# Substitutions in a minibinder for SLD5

The target is the DNA replication complex GINS protein SLD5 from Agaricineae, or possibly one domain of it.

Target sequence: MHTDIELLARHWSNERNAPHILPAQHDLLAAILDHLRRQSDAVQLLRGDPSLSDDEHLRITLVQLDIERVKFIVRSYVRTRLYKIEKYARYITANADIQTRLTAAEREHASRHADLTDRHFNYSVLQSLPEPQRHLDDETPYYMPPMMSSPDVTRPVFVHALEDCPPVVLPDGTRHEMLKGHISLTHYSVVEHLVARGEAELV

Starting binder: GPFDFDDFNFDEDMDDDEFEEDMEEIIEYLRDKGNEEGVEMFRFLFELFPDEGDPDDRKLFAILAQDLLERYS

This is the structural model for those sequences.
Amino acid sequence: MHTDIELLARHWSNERNAPHILPAQHDLLAAILDHLRRQSDAVQLLRGDPSLSDDEHLRITLVQLDIERVKFIVRSYVRTRLYKIEKYARYITANADIQTRLTAAEREHASRHADLTDRHFNYSVLQSLPEPQRHLDDETPYYMPPMMSSPDVTRPVFVHALEDCPPVVLPDGTRHEMLKGHISLTHYSVVEHLVARGEAELV
Amino acid sequence: GPFDFDDFNFDEDMDDDEFEEDMEEIIEYLRDKGNEEGVEMFRFLFELFPDEGDPDDRKLFAILAQDLLERYS
Repeated sequence: MHTDIELLARHWSNERNAPHILPAQHDLLAAILDHLRRQSDAVQLLRGDPSLSDDEHLRITLVQLDIERVKFIVRSYVRTRLYKIEKYARYITANADIQTRLTAAEREHASRHADLTDRHFNYSVLQSLPEPQRHLDDETPYYMPPMMSSPDVTRPVFVHALEDCPPVVLPDGTRHEMLKGHISLTHYSVVEHLVARGEAELV
Repeated sequence: GPFDFDDFNFDEDMDDDEFEEDMEEIIEYLRDKGNEEGVEMFRFLFELFPDEGDPDDRKLFAILAQDLLERYS
């Protein structure tokens, strides 16, 4: 469980800092939630015990603080993903490769959000057109498709090398060394494969 | 499935009573199947994402609940 929480914190940091949506960590999240539930139940039971020493009360308080920290990370991780899914919903629904990064529920949410956004845009566009007014024989309706927002993978990101990595090629063609423990500022697209393989993390 | 995404109201105008009713439906479904561990998990999940006027919390819960329900079904 300790390793799982550290791994979730890394996925959270990567998700916060990446311009693109990352592969879902559903199994990890489910395991952490199950542990968190059991730990919370145990704390509740112990708090009802009048025989606890002051030292035992302090330990329980420290455990509860850690529970609250993990709850915050879980909520923030899922909220970050939801933000990206809604922001890029049309792009996601149009791209099968990206959909593999989402859970089934997330894919359904993206599809519904894209439909809702399309309907709202079409309604707003029609209301802003000059009144075409009563041309019952006009068979050429005006329709403007909504603009598709897509992630900008050329956004610069701070990259922390977790291992000695092969040098990466920067956009100007120069090679940049990625040594363990070093932090670099690069375009996300340059290091995306290192983050995916767990050889680097975004900070 | 019996709790697909369309069963949840994700509109920010969703009534708190409607959200609580949908949550109780999930819990009763799991209880009727005899899945007490699922019942305890979903009660915990509801407490983790309180629904007091934050439509994002309802969306977060719905996404996690739908995915977790498959595990407990």

All structures and outcomes here come from computer predictions rather than measurements.

## E40S + D56E

In the starting design, our first reference, the binder's helix 2 residue E40 forms a salt bridge with target R37 but lies near the like-charged target D41. Binder D56, in helix 3, pairs with target R79. True or false: E40S + D56E changes predicted binding very little?

False; it improves, and this variant becomes the reference. Binder S40 hydrogen-bonds to R37, while E56 keeps the bridge to R79. Relief of charge repulsion may help, but neither substitution is tested alone.

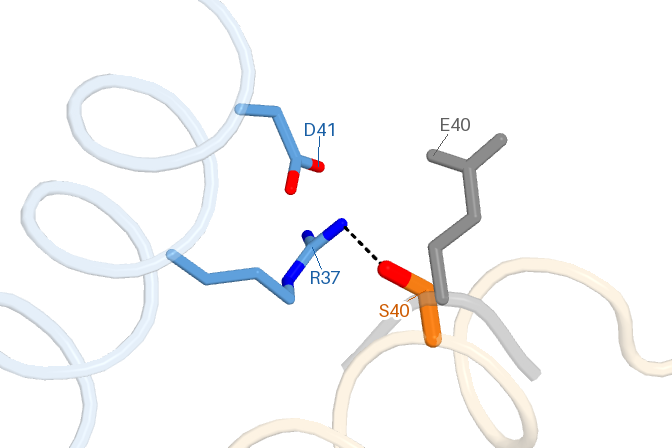
E40S beside target R37 and D41, with the old side chain gray, the new one orange and target residues blue. The close-ups each come from a single predicted structure, whose polar contacts are dashed; only those that persist from model to model count as bonds in the text.

## M41D + D57S

Binder M41, in helix 2, rests against target L33, D34 and R37, while binder D57 pairs with target R79. Is M41D + D57S good or bad for predicted binding?

Very bad, so the reference stays. The new aspartate bridges to R37 but loses L33 and sits near the negative D34, and S57 has no steady contact. Lost hydrophobic contact, repulsion and the missing R79 bridge could all contribute.

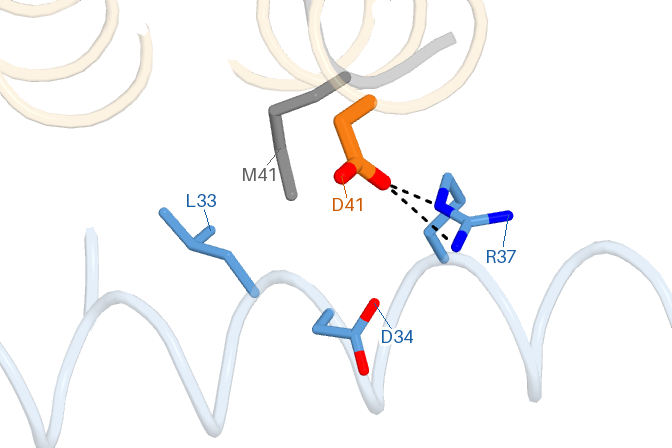
M41D with target L33, D34 and R37.

## F10L + L60M

The binder's loop residue F10 has no steady contact in the reference, while its helix 3 residue L60 lies against target V78, R79 and L82. Does F10L + L60M strengthen the binder's hold?

No, predicted binding stays roughly where it was, and neither is kept. L10 reaches target R112, and M60 retains V78 and R79 but loses L82. Methionine seems an adequate hydrophobic substitute.

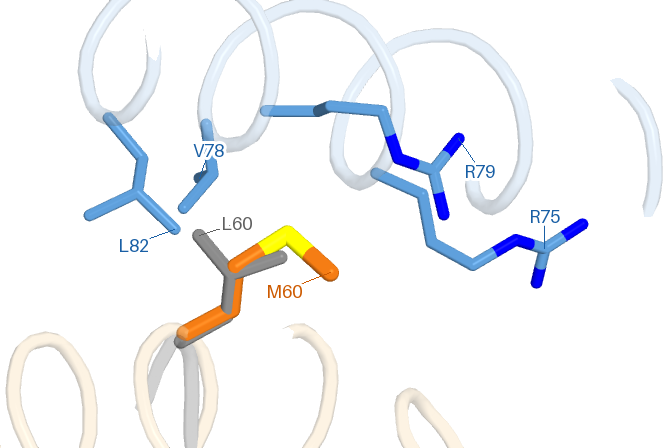
L60M with target R75, V78, R79 and L82.

## M14L + L64V

Binder M14 sits in a loop without a steady target contact, and binder L64, in helix 3, touches target L33. True or false: M14L + L64V makes little difference to modelled binding?

True, and the reference stands. L14 remains out of contact, and the shorter V64 only grazes target L33 and V78. This spot apparently tolerates a smaller hydrophobic side chain.

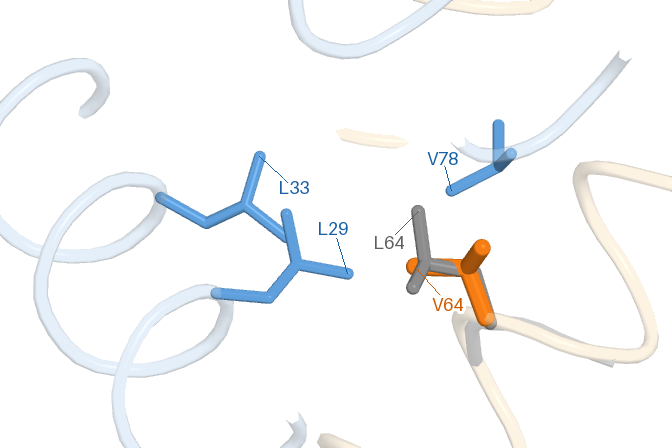
L64V with target L29, L33 and V78.

## D4N + S73T

Binder D4 and S73 lie near opposite ends of the chain, neither steadily touching the target. Would D4N + S73T be good or bad for binding?

Neither, by the prediction, so both are dropped. The replacements also stay off the interface, which probably explains the lack of effect.

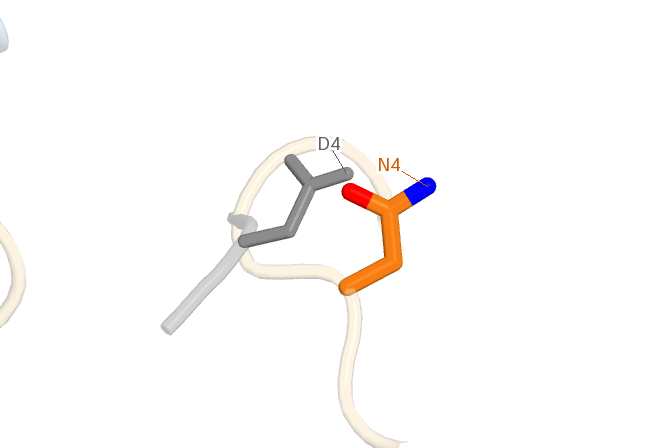
D4N, with no target residue close enough to draw.

## L45V + L68V

Binder L45, in helix 2, just brushes target L33, and binder L68, in helix 3, meets target A30. Does L45V + L68V tighten the interaction?

No, computed binding is about the same, and the reference is unchanged. Neither valine keeps a steady contact, suggesting that these leucines add little directly.

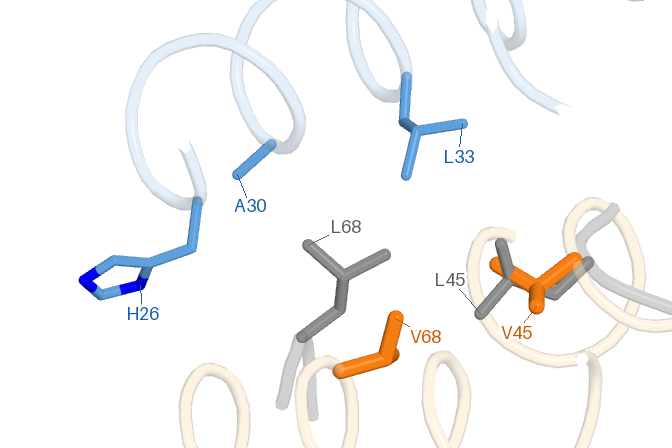
L68V and L45V with target H26, A30 and L33.

## K59Y + L60D

In helix 3, binder K59 forms a salt bridge with target E86 and touches L82 and H109. Its neighbor L60 covers target V78, R79 and L82. True or false: K59Y + L60D leaves predicted binding much as it is?

False; it deteriorates, and the variant is set aside. Y59 hydrogen-bonds to H109 but gives up E86 and L82, while D60 bridges to R79 and loses V78. The new polar contacts may not repay those losses in this combination.

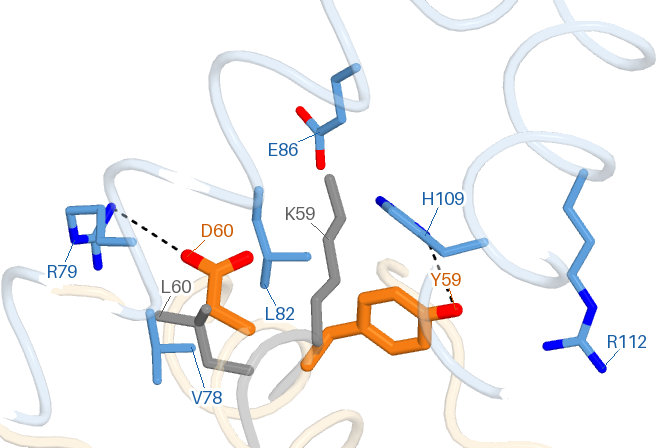
L60D and K59Y with target V78, R79, L82, E86, H109 and R112.

## M41G + F44Y

Binder M41 contacts target L33, D34 and R37. One helical turn along, binder F44 nestles against target L36, R37 and K71. Is M41G + F44Y good or bad for binding?

The prediction is far worse, and neither is kept. The binder cannot be placed reliably, so its new contacts are unknown. Glycine removes a side chain and tends to destabilize helices, while tyrosine adds a hydroxyl that may fit poorly; either could matter.

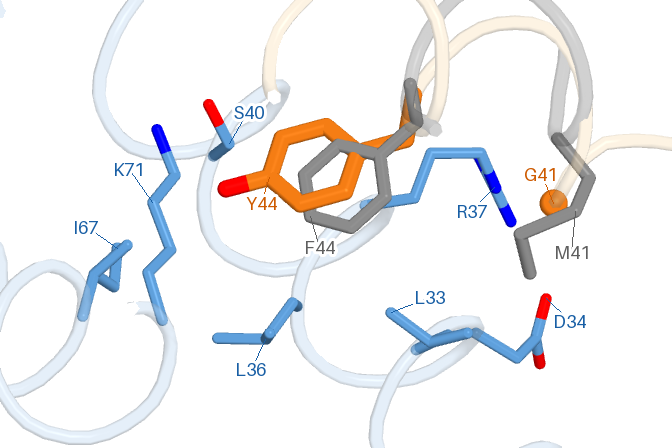
F44Y and M41G with target residues including L33, D34, L36, R37 and K71.

## S40E + Y72E

Binder S40 hydrogen-bonds to target R37, and binder Y72, at the end of helix 3, skims target D34 and R37. Does S40E + Y72E strengthen the hold?

No, predicted binding hardly moves, and the reference stays. The restored E40 touches R37 and again lies near target D41, while E72 makes no steady contact. Since glutamate returns without an evident penalty, serine alone cannot safely be credited with the earlier gain.

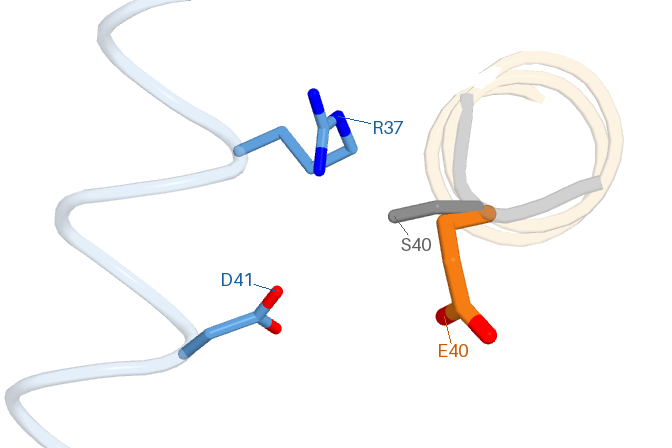
S40E with target R37 and D41.

## M41S + R71S

Binder M41 sits against target L33, D34 and R37. Binder R71, in helix 3, pairs with target D27, hydrogen-bonds to H26 and touches A30. True or false: M41S + R71S has little effect on modelled binding?

False; it deteriorates sharply, and the variant is discarded. S41 scarcely reaches R37, and S71 has no steady contact. Serine is probably too short for either job. Each replacement of M41 has fared very poorly, which points to its hydrophobic bulk, although each came with a second substitution.

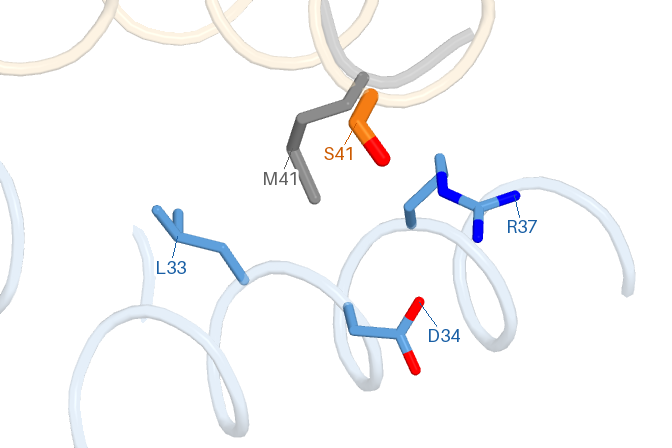
M41S with target L33, D34 and R37.

## D67N + L68K

In helix 3, binder D67 hydrogen-bonds with target H26, T103 and the backbone of A105, while binder L68 touches target A30. Is D67N + L68K good or bad for computed binding?

Bad, so the reference holds. N67 keeps the hydrogen bond to T103 but loses those to H26 and A105, and K68 trades A30 for a salt bridge with target D34. Because valine was tolerated at 68 without the A30 contact, the weakened network at 67 or the added lysine charge is the likelier cause.

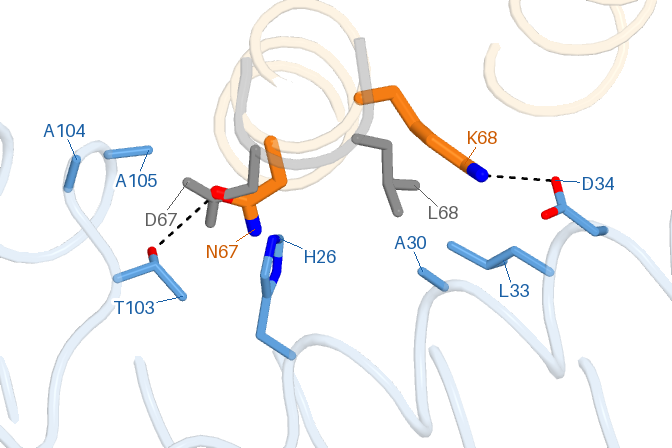
D67N and L68K with target H26, A30, L33, D34, T103, A104 and A105.

## A62L + L69M

Binder A62 and L69 both belong to helix 3, and neither steadily touches the target. Does A62L + L69M strengthen the binder's grip?

Yes, predicted binding improves, and this variant becomes the reference, retaining S40 and E56. Neither new side chain makes a steady target contact, so contacts do not explain the gain. An effect on the binder's own fold is possible.

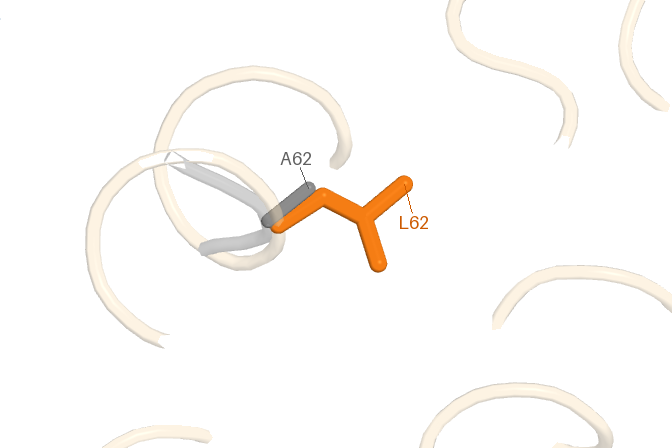
A62L, with no target residue near enough to draw.

## S40I + F44L

Binder S40 now hydrogen-bonds to target R37 and D41, and binder F44 fits against target L36, R37, S40 and K71. True or false: S40I + F44L barely changes predicted binding?

False; it weakens, and both are dropped. I40 touches the same partners but its side chain cannot hydrogen-bond, while L44 reaches only L36 and R37. The smaller side chain at 44, the nonpolar one at 40, or both may be responsible.

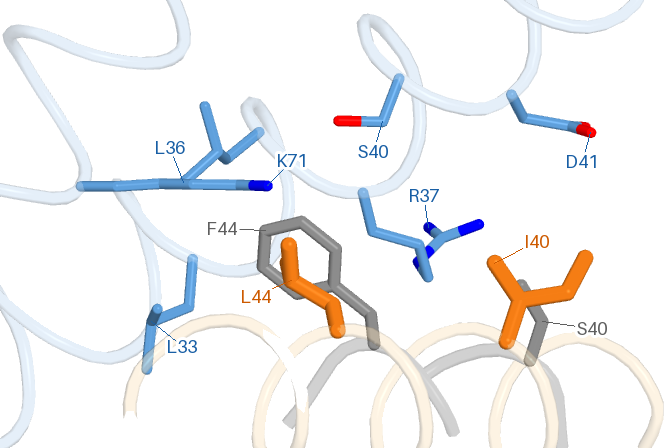
F44L and S40I with target L33, L36, R37, S40, D41 and K71.

## D6A + D51E

The binder's loop residues D6 and D51 have no steady target contacts in the reference. Is D6A + D51E good or bad for binding?

Neither, according to the model, and the reference stays. Both replacements remain out of contact, so the charge at 6 and the side-chain length at 51 seem to matter little.

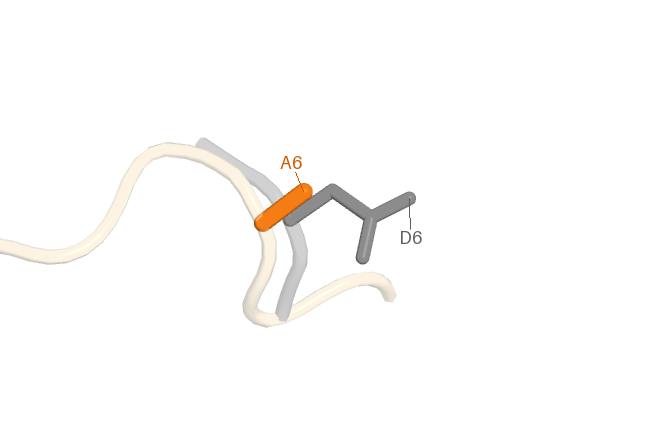
D6A, with no target residue within drawing range.

## D51E + L60M

Binder D51 has no steady target partner, while binder L60 contacts target V78, R79 and L82. Does D51E + L60M strengthen the hold?

No, expected binding stays about level, and neither is adopted. E51 finds no partner, and M60 again keeps V78 and R79 without L82, suggesting that this last contact is dispensable.

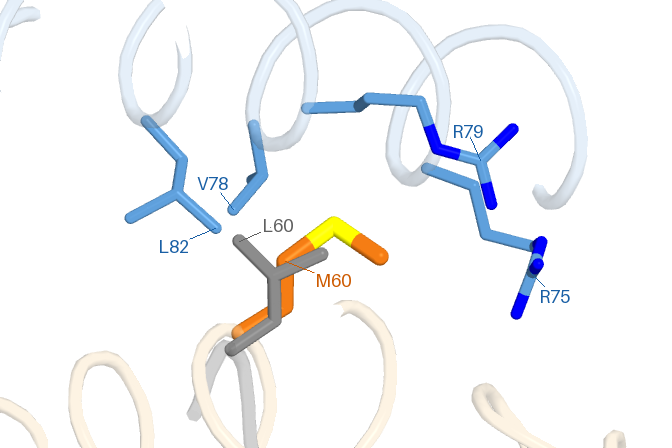
L60M with target R75, V78, R79 and L82.

## K59W + L60D

Binder K59 pairs with target E86 and touches L82 and H109, and binder L60 rests on target V78, R79 and L82. True or false: K59W + L60D changes predicted binding very little?

True, so the reference remains. W59 lies against H109, while D60 bridges to R79 and this time keeps V78. Neither the E86 bridge nor a hydrophobic residue at 60 therefore seems essential. The contrast with K59Y + L60D could reflect the different ring or the changed reference.

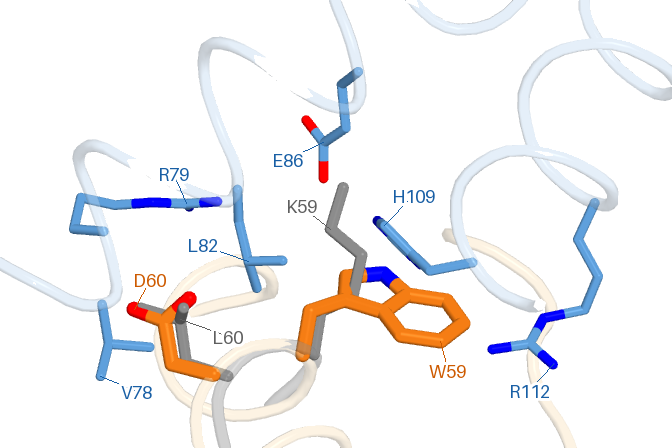
L60D and K59W with target V78, R79, L82, E86, H109 and R112.

## What the predictions favor

The best design carries E40S + D56E + A62L + L69M. Its predicted binding is far better than that of the start, and its interface is modelled with confidence.

Final binder: GPFDFDDFNFDEDMDDDEFEEDMEEIIEYLRDKGNEEGVSMFRFLFELFPDEGDPEDRKLFLILAQDLMERYS

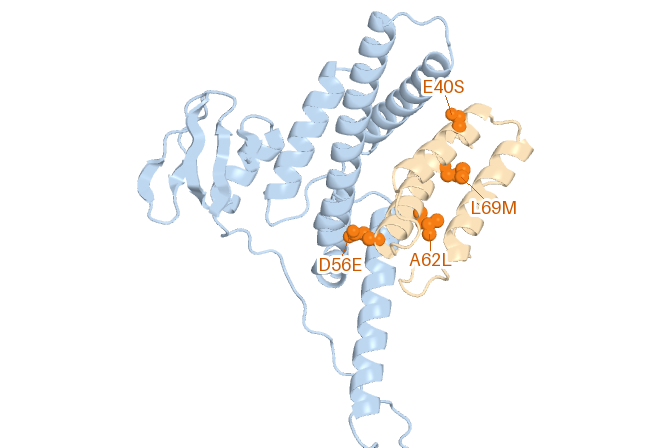
The final complex, with the target pale blue, the binder pale orange and side chains that differ from the start as orange spheres.

On the binder's helix 2, the predictions favor a long hydrophobic side chain at 41 against target L33 and R37, and phenylalanine at 44 against target L36 and K71. Serine at 40 suits target R37 and D41, though glutamate is tolerated.

On helix 3, they favor aspartate at 67 for target H26, T103 and A105, arginine at 71 for target D27, and acidic residues at 56 and 57 for target R79. Leucine at 62 with methionine at 69 is favored without direct contact. Binder position 60 accepts leucine or methionine, and 45, 64 and 68 accept valine.

Since all substitutions came in pairs, these preferences are inferences. The predictions argue most strongly against a small or acidic residue at binder position 41. They also discourage shrinking F44 or R71, disturbing the hydrogen bonds of D67, and assuming that a new salt bridge will repay the contacts it replaces.